# A nanobody against polyketide cyclase

The target was a polyketide cyclase from Nocardioidaceae.

Target sequence: MPAGRRAGRAAPGRRGLQPRRDPLTRLEITFPVPPDRAFAYLADPRNRPEWQSSLRAVADLSAATEGAPTAAGVTWTDVTVVPGVRPRMRTVQSEAPLLWVEEGRCGPARARLALAFSPCPGGTRVVAEFDVHALGLGWLVTVLSRPAIGADLRRAARVLAAAR

Starting nanobody, numbered sequentially along the chain: EVQLVESGGGLVQTGGSLRLSCTASGSISIFYLMGWYRQVPGTQYELVAGILSDGRTGYEDSVKGRFTISRDNAKNTLYLQMNSLKPEDTGMYYCAGVDFSKRRASWGQGTQVTVSS

Structure prediction before any mutation:
Amino acid sequence: MPAGRRAGRAAPGRRGLQPRRDPLTRLEITFPVPPDRAFAYLADPRNRPEWQSSLRAVADLSAATEGAPTAAGVTWTDVTVVPGVRPRMRTVQSEAPLLWVEEGRCGPARARLALAFSPCPGGTRVVAEFDVHALGLGWLVTVLSRPAIGADLRRAARVLAAAR
Amino acid sequence: EVQLVESGGGLVQTGGSLRLSCTASGSISIFYLMGWYRQVPGTQYELVAGILSDGRTGYEDSVKGRFTISRDNAKNTLYLQMNSLKPEDTGMYYCAGVDFSKRRASWGQGTQVTVSS
């Protein structure tokens, strides 16, 4: 079968909307709370050290964080367990309780994490999509990050389960 | 970008039914998730019902068994069938869709649903 078959693109036609990279960059975790509770917890940068194992703290919270911690435009620094690695972070999209997107930079590396929230039996289906761009190695870093991101989201789900 | 327009709201008595429609200006197949949200003025948006691109659905507990979400990709339309309406279902109902690949959400302008005693 020739790769790159273009003729006969009678495929379902809607292929400009390609989720094909999804198995490597997309995760789904069930949270045992309603969507607005899951959103409020995950989108608040002050909660990050509680559920992200790579973080010791968050720092340099923007002034807007005090009144609207989940709002688009909020910025902070992730203080990681690796000395000297302190990504600068920003909430780039926040449509509560539907969609939250962050972007981070550390040197030449850039990362994005998007969370979509939908109701499901037992609570909320949180779907994470992420990617890392790092000097041509972004795809490898993205693949290797998948287990860690999954573990962090499962930890967040356990924290929210305990606080019910 | 893709615009969403709701219709079908109105005044109805307790126990009545309404069918809301959300028509898109383009293909709704771009949306990983579509949903219906409602708001009483001065409150947060409440997710009422959601449907994923693979057909899986979810409902807020207070509407389970009374409301049914569906989508028709050929007509680029999302529906909410609302049965056994109660006064507490009164609010502004919004259609929303998430284009996950573009990390973008689209919202409609809303349609008012009022359920009288």

All structures and effects here were computed, and none was confirmed by experiment.

## CDR1 and CDR3

The first candidate combined L33G in CDR1 with R103G in CDR3 and was predicted to bind more weakly than the starting nanobody. Neither design could be placed reliably on the target, so contacts could not explain the difference. The starting sequence remained the current lead.

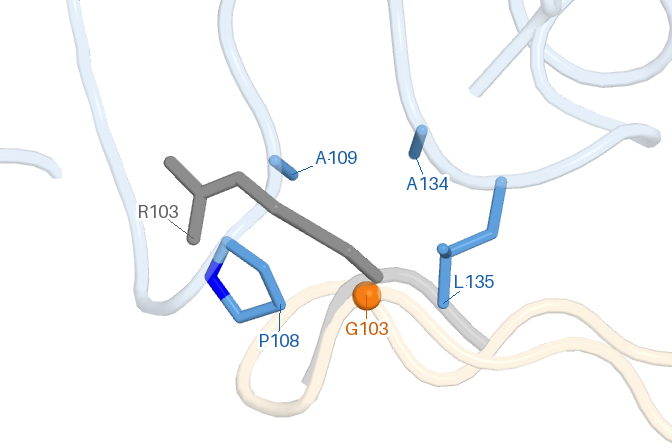
R103G is shown near target P108, A109, A134 and L135 (blue), with the old side chain (gray) overlaid on the pose of the new residue (orange). Only one of the repeated predictions is pictured each time, with dashes for its possible hydrogen bonds; some don't hold up in repeat predictions, and the text doesn't count them.

S29F in CDR1 and F100L in CDR3 were together expected to enhance affinity greatly, and both were carried forward. The nanobody now had a well-defined pose, in which its L100 lay against R26, V127 and E129 on the target's strands, while its F29 made no lasting contact. Leucine may have suited the valine and the aliphatic stems of the two charged residues, but neither mutation was tested alone.

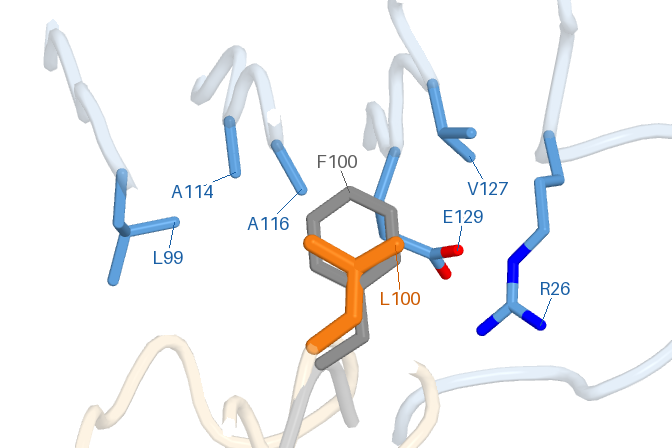
F100L is shown among target R26, V127 and E129, with the old binder overlaid on the new pose.

With R103M in CDR3, the nanobody was predicted to bind more tightly, and this candidate became the current lead. The arginine had rested on target V101, R112 and A114, putting its positive charge near that of R112. Methionine kept those contacts and the backbone hydrogen bond to target Q93, and also reached target E129 and F130. A long, neutral side chain probably relieved the repulsion while fitting the surface more fully.

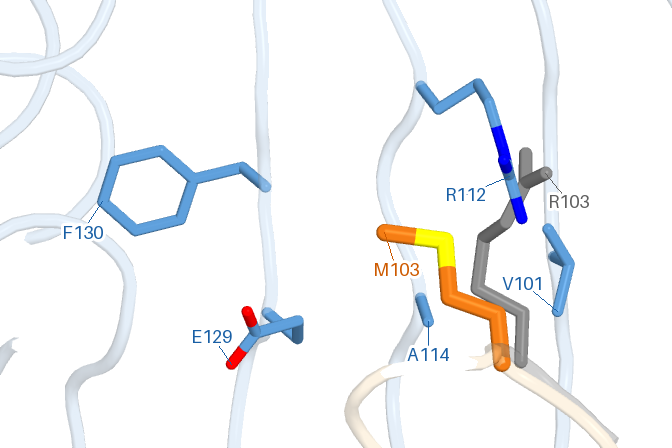
R103M is shown beside target V101, R112, A114, E129 and F130, with the old binder overlaid on the new pose.

## CDR2 and the base of CDR3

T57G in CDR2 was expected to reduce affinity and was dropped. Threonine and glycine both only grazed target P119 and P121, and binder S101 even gained a hydrogen bond to target R26, so the contacts did not explain the loss. Glycine may have made this stretch of backbone too flexible.

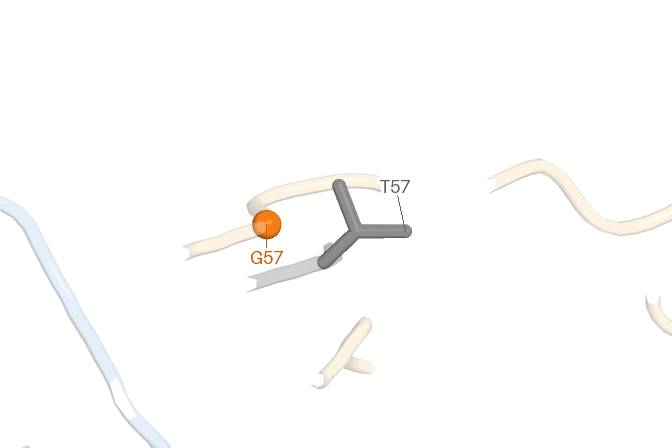
T57G is shown with no target residue near enough to draw.

The candidate with A105P in CDR3 was predicted to bind far more weakly. Alanine had made only light contact with target Q93, E95, L98 and L99, yet the proline variant had no reliable pose. Proline restricts the backbone and removes an amide hydrogen, either of which could have distorted the loop. Alanine stayed.

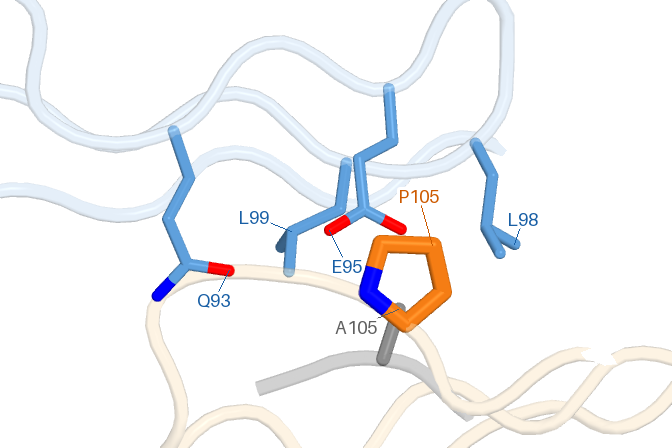
A105P is overlaid on the earlier pose near target Q93, E95, L98 and L99.

S53N in CDR2 was expected to enhance affinity and joined the current lead. Neither serine nor asparagine touched the target consistently. Elsewhere, binder L33 moved from target S118 to A116, a more nonpolar partner. The benefit may therefore have been indirect, though the contacts did not establish its cause.

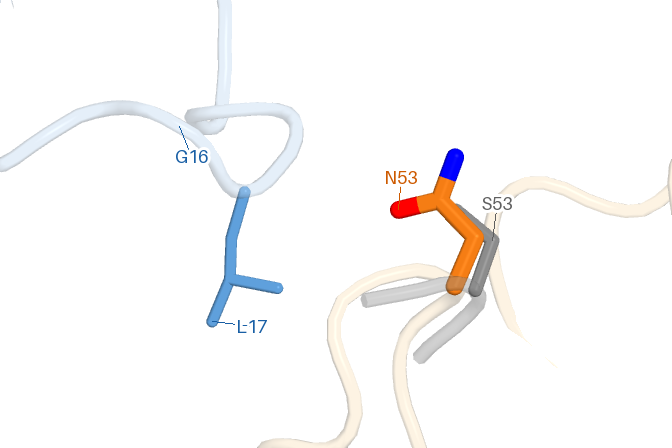
S53N is shown with target G16 and L17.

## Loop contacts with the target's strands

Pairing L33Q in CDR1 with M103R in CDR3 gave a candidate predicted to bind much more weakly, and neither mutation was kept. Binder L33 had sat against target A116, and binder M103 had covered the patch around target V101 and R112. With a polar and a charged side chain in their places, the pose became uncertain. This pair alone could not show which change mattered more.

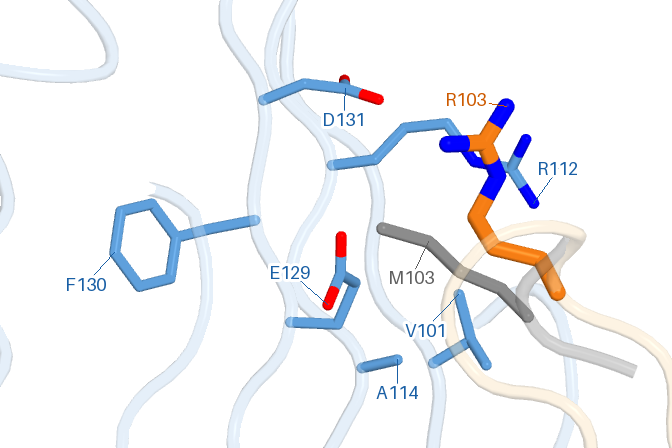
M103R is overlaid on the earlier pose among target V101, R112, A114, E129, F130 and D131.

Y32N in CDR1 and S101A in CDR3 together left predicted affinity about the same, so the current lead stood. The tyrosine had leaned on target R26 and V127, whereas asparagine only brushed R26. At binder position 101, slight contact with target R26 and E129 narrowed to R26. The aromatic ring thus appeared dispensable, at least alongside S101A.

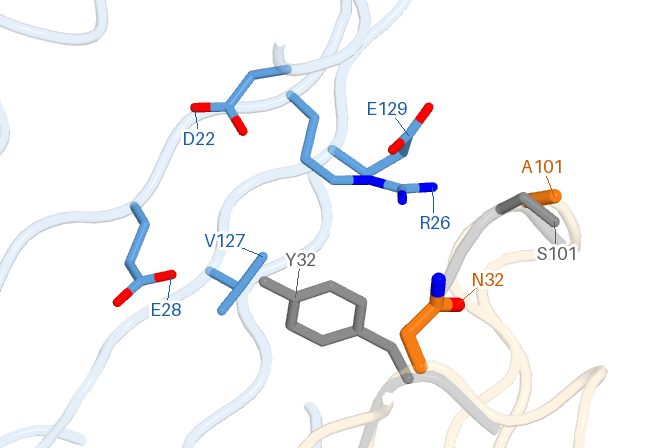
Y32N and S101A are shown with target D22, R26, E28, V127 and E129.

Y32H in CDR1 combined with A105T in CDR3 was expected to reduce affinity sharply and was set aside. In the current lead, Y32 met target R26 and V127, and A105 now rested against target L99. The variant could not be placed with confidence. Branched threonine may have crowded the leucine, or histidine may have suited its site poorly, but the two effects could not be separated.

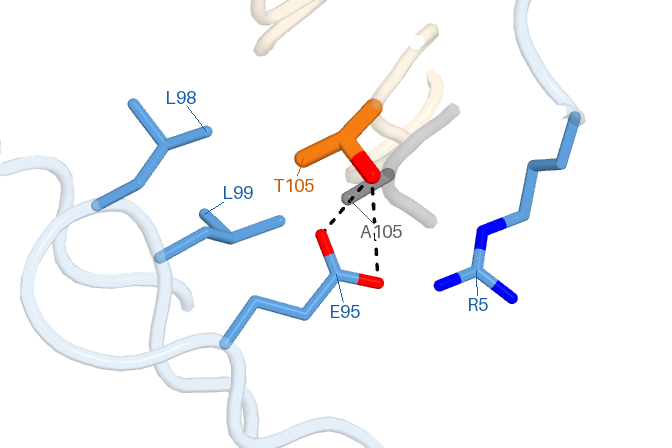
A105T is shown near target R5, E95, L98 and L99.

On its own, L33Q was predicted to make the nanobody bind far more weakly, and leucine was retained. Glutamine gave up the contact with target A116 to lie against target S118 and R125, hydrogen bonding to both. The pose shifted and added a few contacts, including a backbone hydrogen bond from binder L100 to target R26. However, binder Y32 left target R26 and V127, and binder R56 lost its salt bridge to target E28. The new hydrogen bonds apparently did not repay the loss of the earlier arrangement.

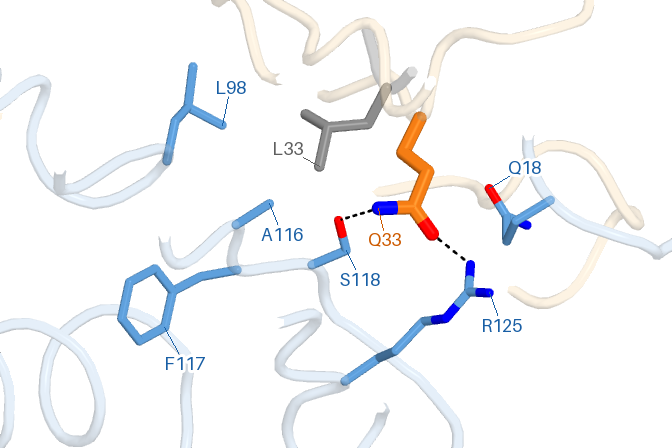
L33Q is shown beside target A116, F117, S118 and R125.

I30L in CDR1 made no appreciable difference to predicted affinity and was not adopted. Neither isomer held a steady contact with the target, although binder V98 picked up one with target L99. A conservative swap at a position without contacts seemed easy to tolerate.

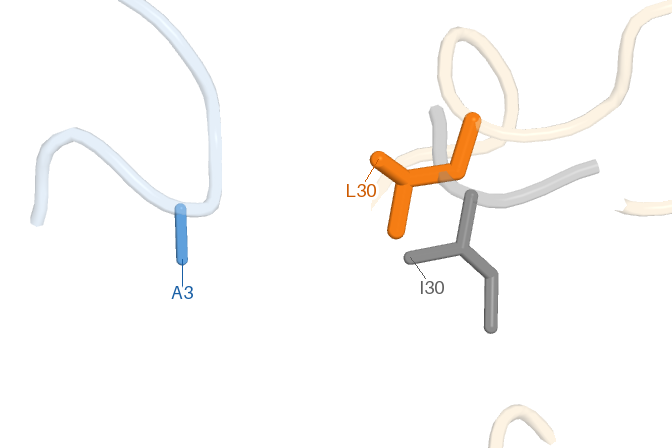
I30L is shown with target A3.

The CDR3 mutation V98L was expected to reduce affinity greatly. The binder's valine had nestled against the target's L98, and with leucine in its place no dependable pose emerged. Both side chains are hydrophobic, so the extra length or the different branching was the likely problem. Valine remained in the current lead.

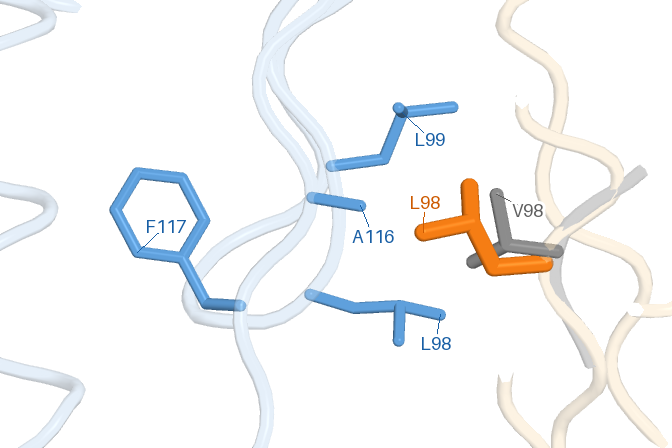
Binder V98L is overlaid on the earlier pose near target L98, L99, A116 and F117.

A candidate carrying only Y32M in CDR1 was predicted to bind much more weakly and was discarded. Tyrosine had lain against target R26 and V127, while the methionine variant had no settled pose. Loss of the ring was not a sufficient explanation, since asparagine had been tolerated here together with S101A. The contacts left the cause open.

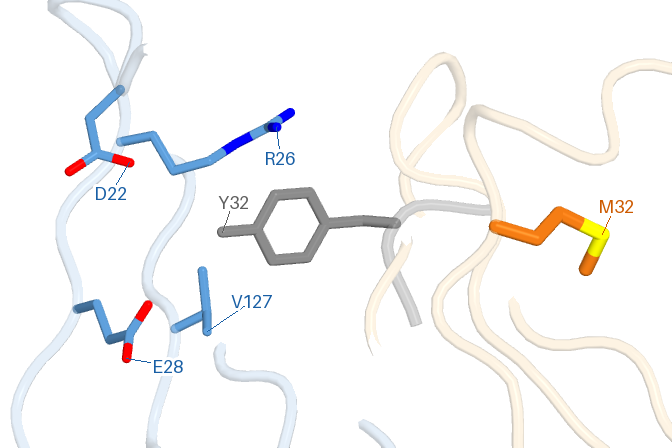
Y32M is overlaid on the earlier pose beside target D22, R26, E28 and V127.

L33D in CDR1 was expected to reduce affinity, leaving the current lead unchanged. Aspartate traded leucine's contact with target A116 for a hydrogen bond to target S118 and a salt bridge to target R125. In the shifted pose, binder D54 also paired with R125, but binder L52 lost its contact with that arginine, and binder Y32 came away from target R26 and V127. As with glutamine, a polar side chain here seemed to draw the nanobody into a less favorable position.

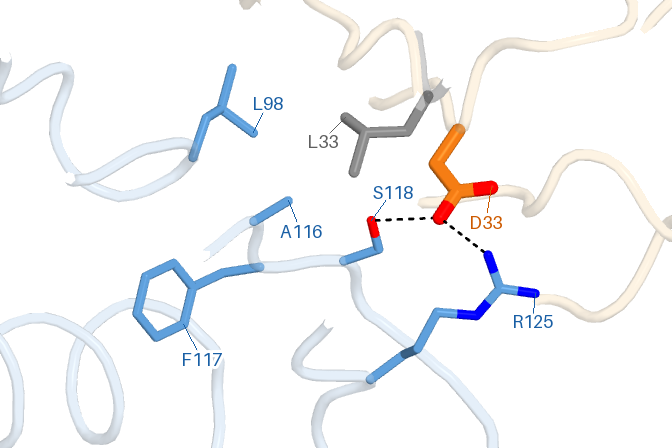
L33D is shown beside target A116, F117, S118 and R125.

## Around target R125 and R112

With L52Y in CDR2 and M103E in CDR3, the nanobody was predicted to bind far more weakly, and both mutations were dropped. Binder L52 had lain along target R125, and binder M103 across the patch around target R112. The variant's placement was unreliable. Glutamate might have complemented R112, but it would also have faced nonpolar V101 and A114 and acidic E129 and D131 on the target. The bulkier tyrosine could equally have been responsible.

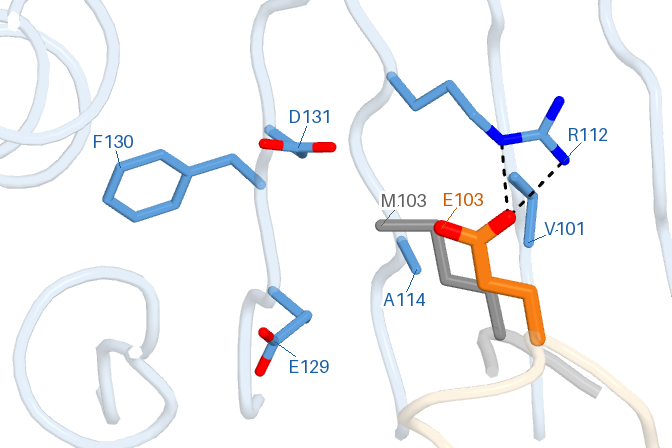
M103E is shown among target V101, R112, A114, E129, F130 and D131.

The single reversion M103R was expected to reduce affinity, so methionine stayed. In a shifted pose, arginine kept the backbone hydrogen bond to target Q93 and formed a salt bridge with target D131. It lost the contacts with target E129 and F130, however, and again brought positive charge close to target R112. Those costs apparently outweighed the new ion pair.

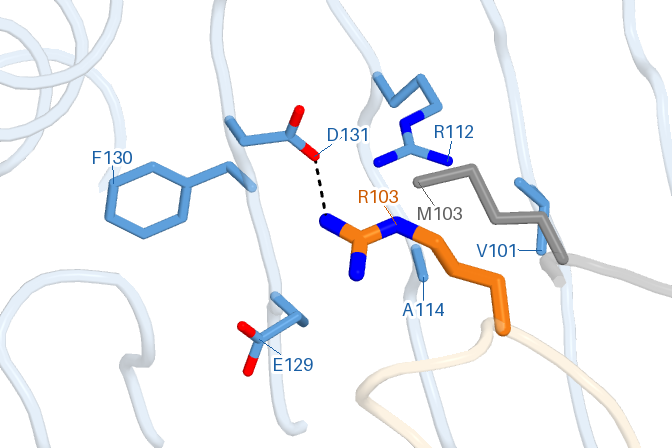
M103R is shown among target V101, R112, A114, E129, F130 and D131.

## The whole interface

The best design carried S29F, S53N, F100L and R103M. It had a confidently modelled interface and was predicted to bind far more tightly than the starting nanobody.

Final sequence: EVQLVESGGGLVQTGGSLRLSCTASGSIFIFYLMGWYRQVPGTQYELVAGILNDGRTGYEDSVKGRFTISRDNAKNTLYLQMNSLKPEDTGMYYCAGVDLSKMRASWGQGTQVTVSS

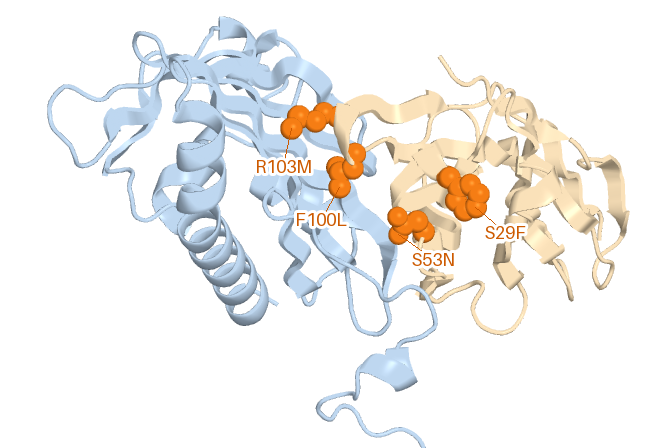
The final complex is shown with the target in pale blue, the binder in pale orange and the side chains that differ from the start as orange spheres.

The predictions favored mostly nonpolar side chains laid across the target's strands. In CDR3, this meant a long, neutral methionine at 103 over target V101, R112, A114, E129 and F130, with its backbone bonded to Q93. It also meant a compact valine at 98 against target L98 and a small alanine at 105 against target L99. Binder L100, introduced together with F29, covered target R26, V127 and E129. In CDR1, leucine was favored at 33 against target A116, while tyrosine at 32 was matched only by asparagine paired with S101A.

In CDR2, L52 and R56 lay against target R125, and R56 formed a salt bridge with target E28. Binder N53 and T57 were preferred despite having little or no contact. The framework contributed through positions that were never varied: Y37 met target P97 and L98, L47 met target P35 and P119, and W107 touched target L98 and hydrogen bonded to E95.

The predictions disfavored polar or charged residues at binder position 33, arginine at 103, leucine at 98, methionine at 32, proline at 105 and glycine at 57. At both 33 and 103, they favored keeping the nonpolar fit over exchanging it for new hydrogen bonds or salt bridges.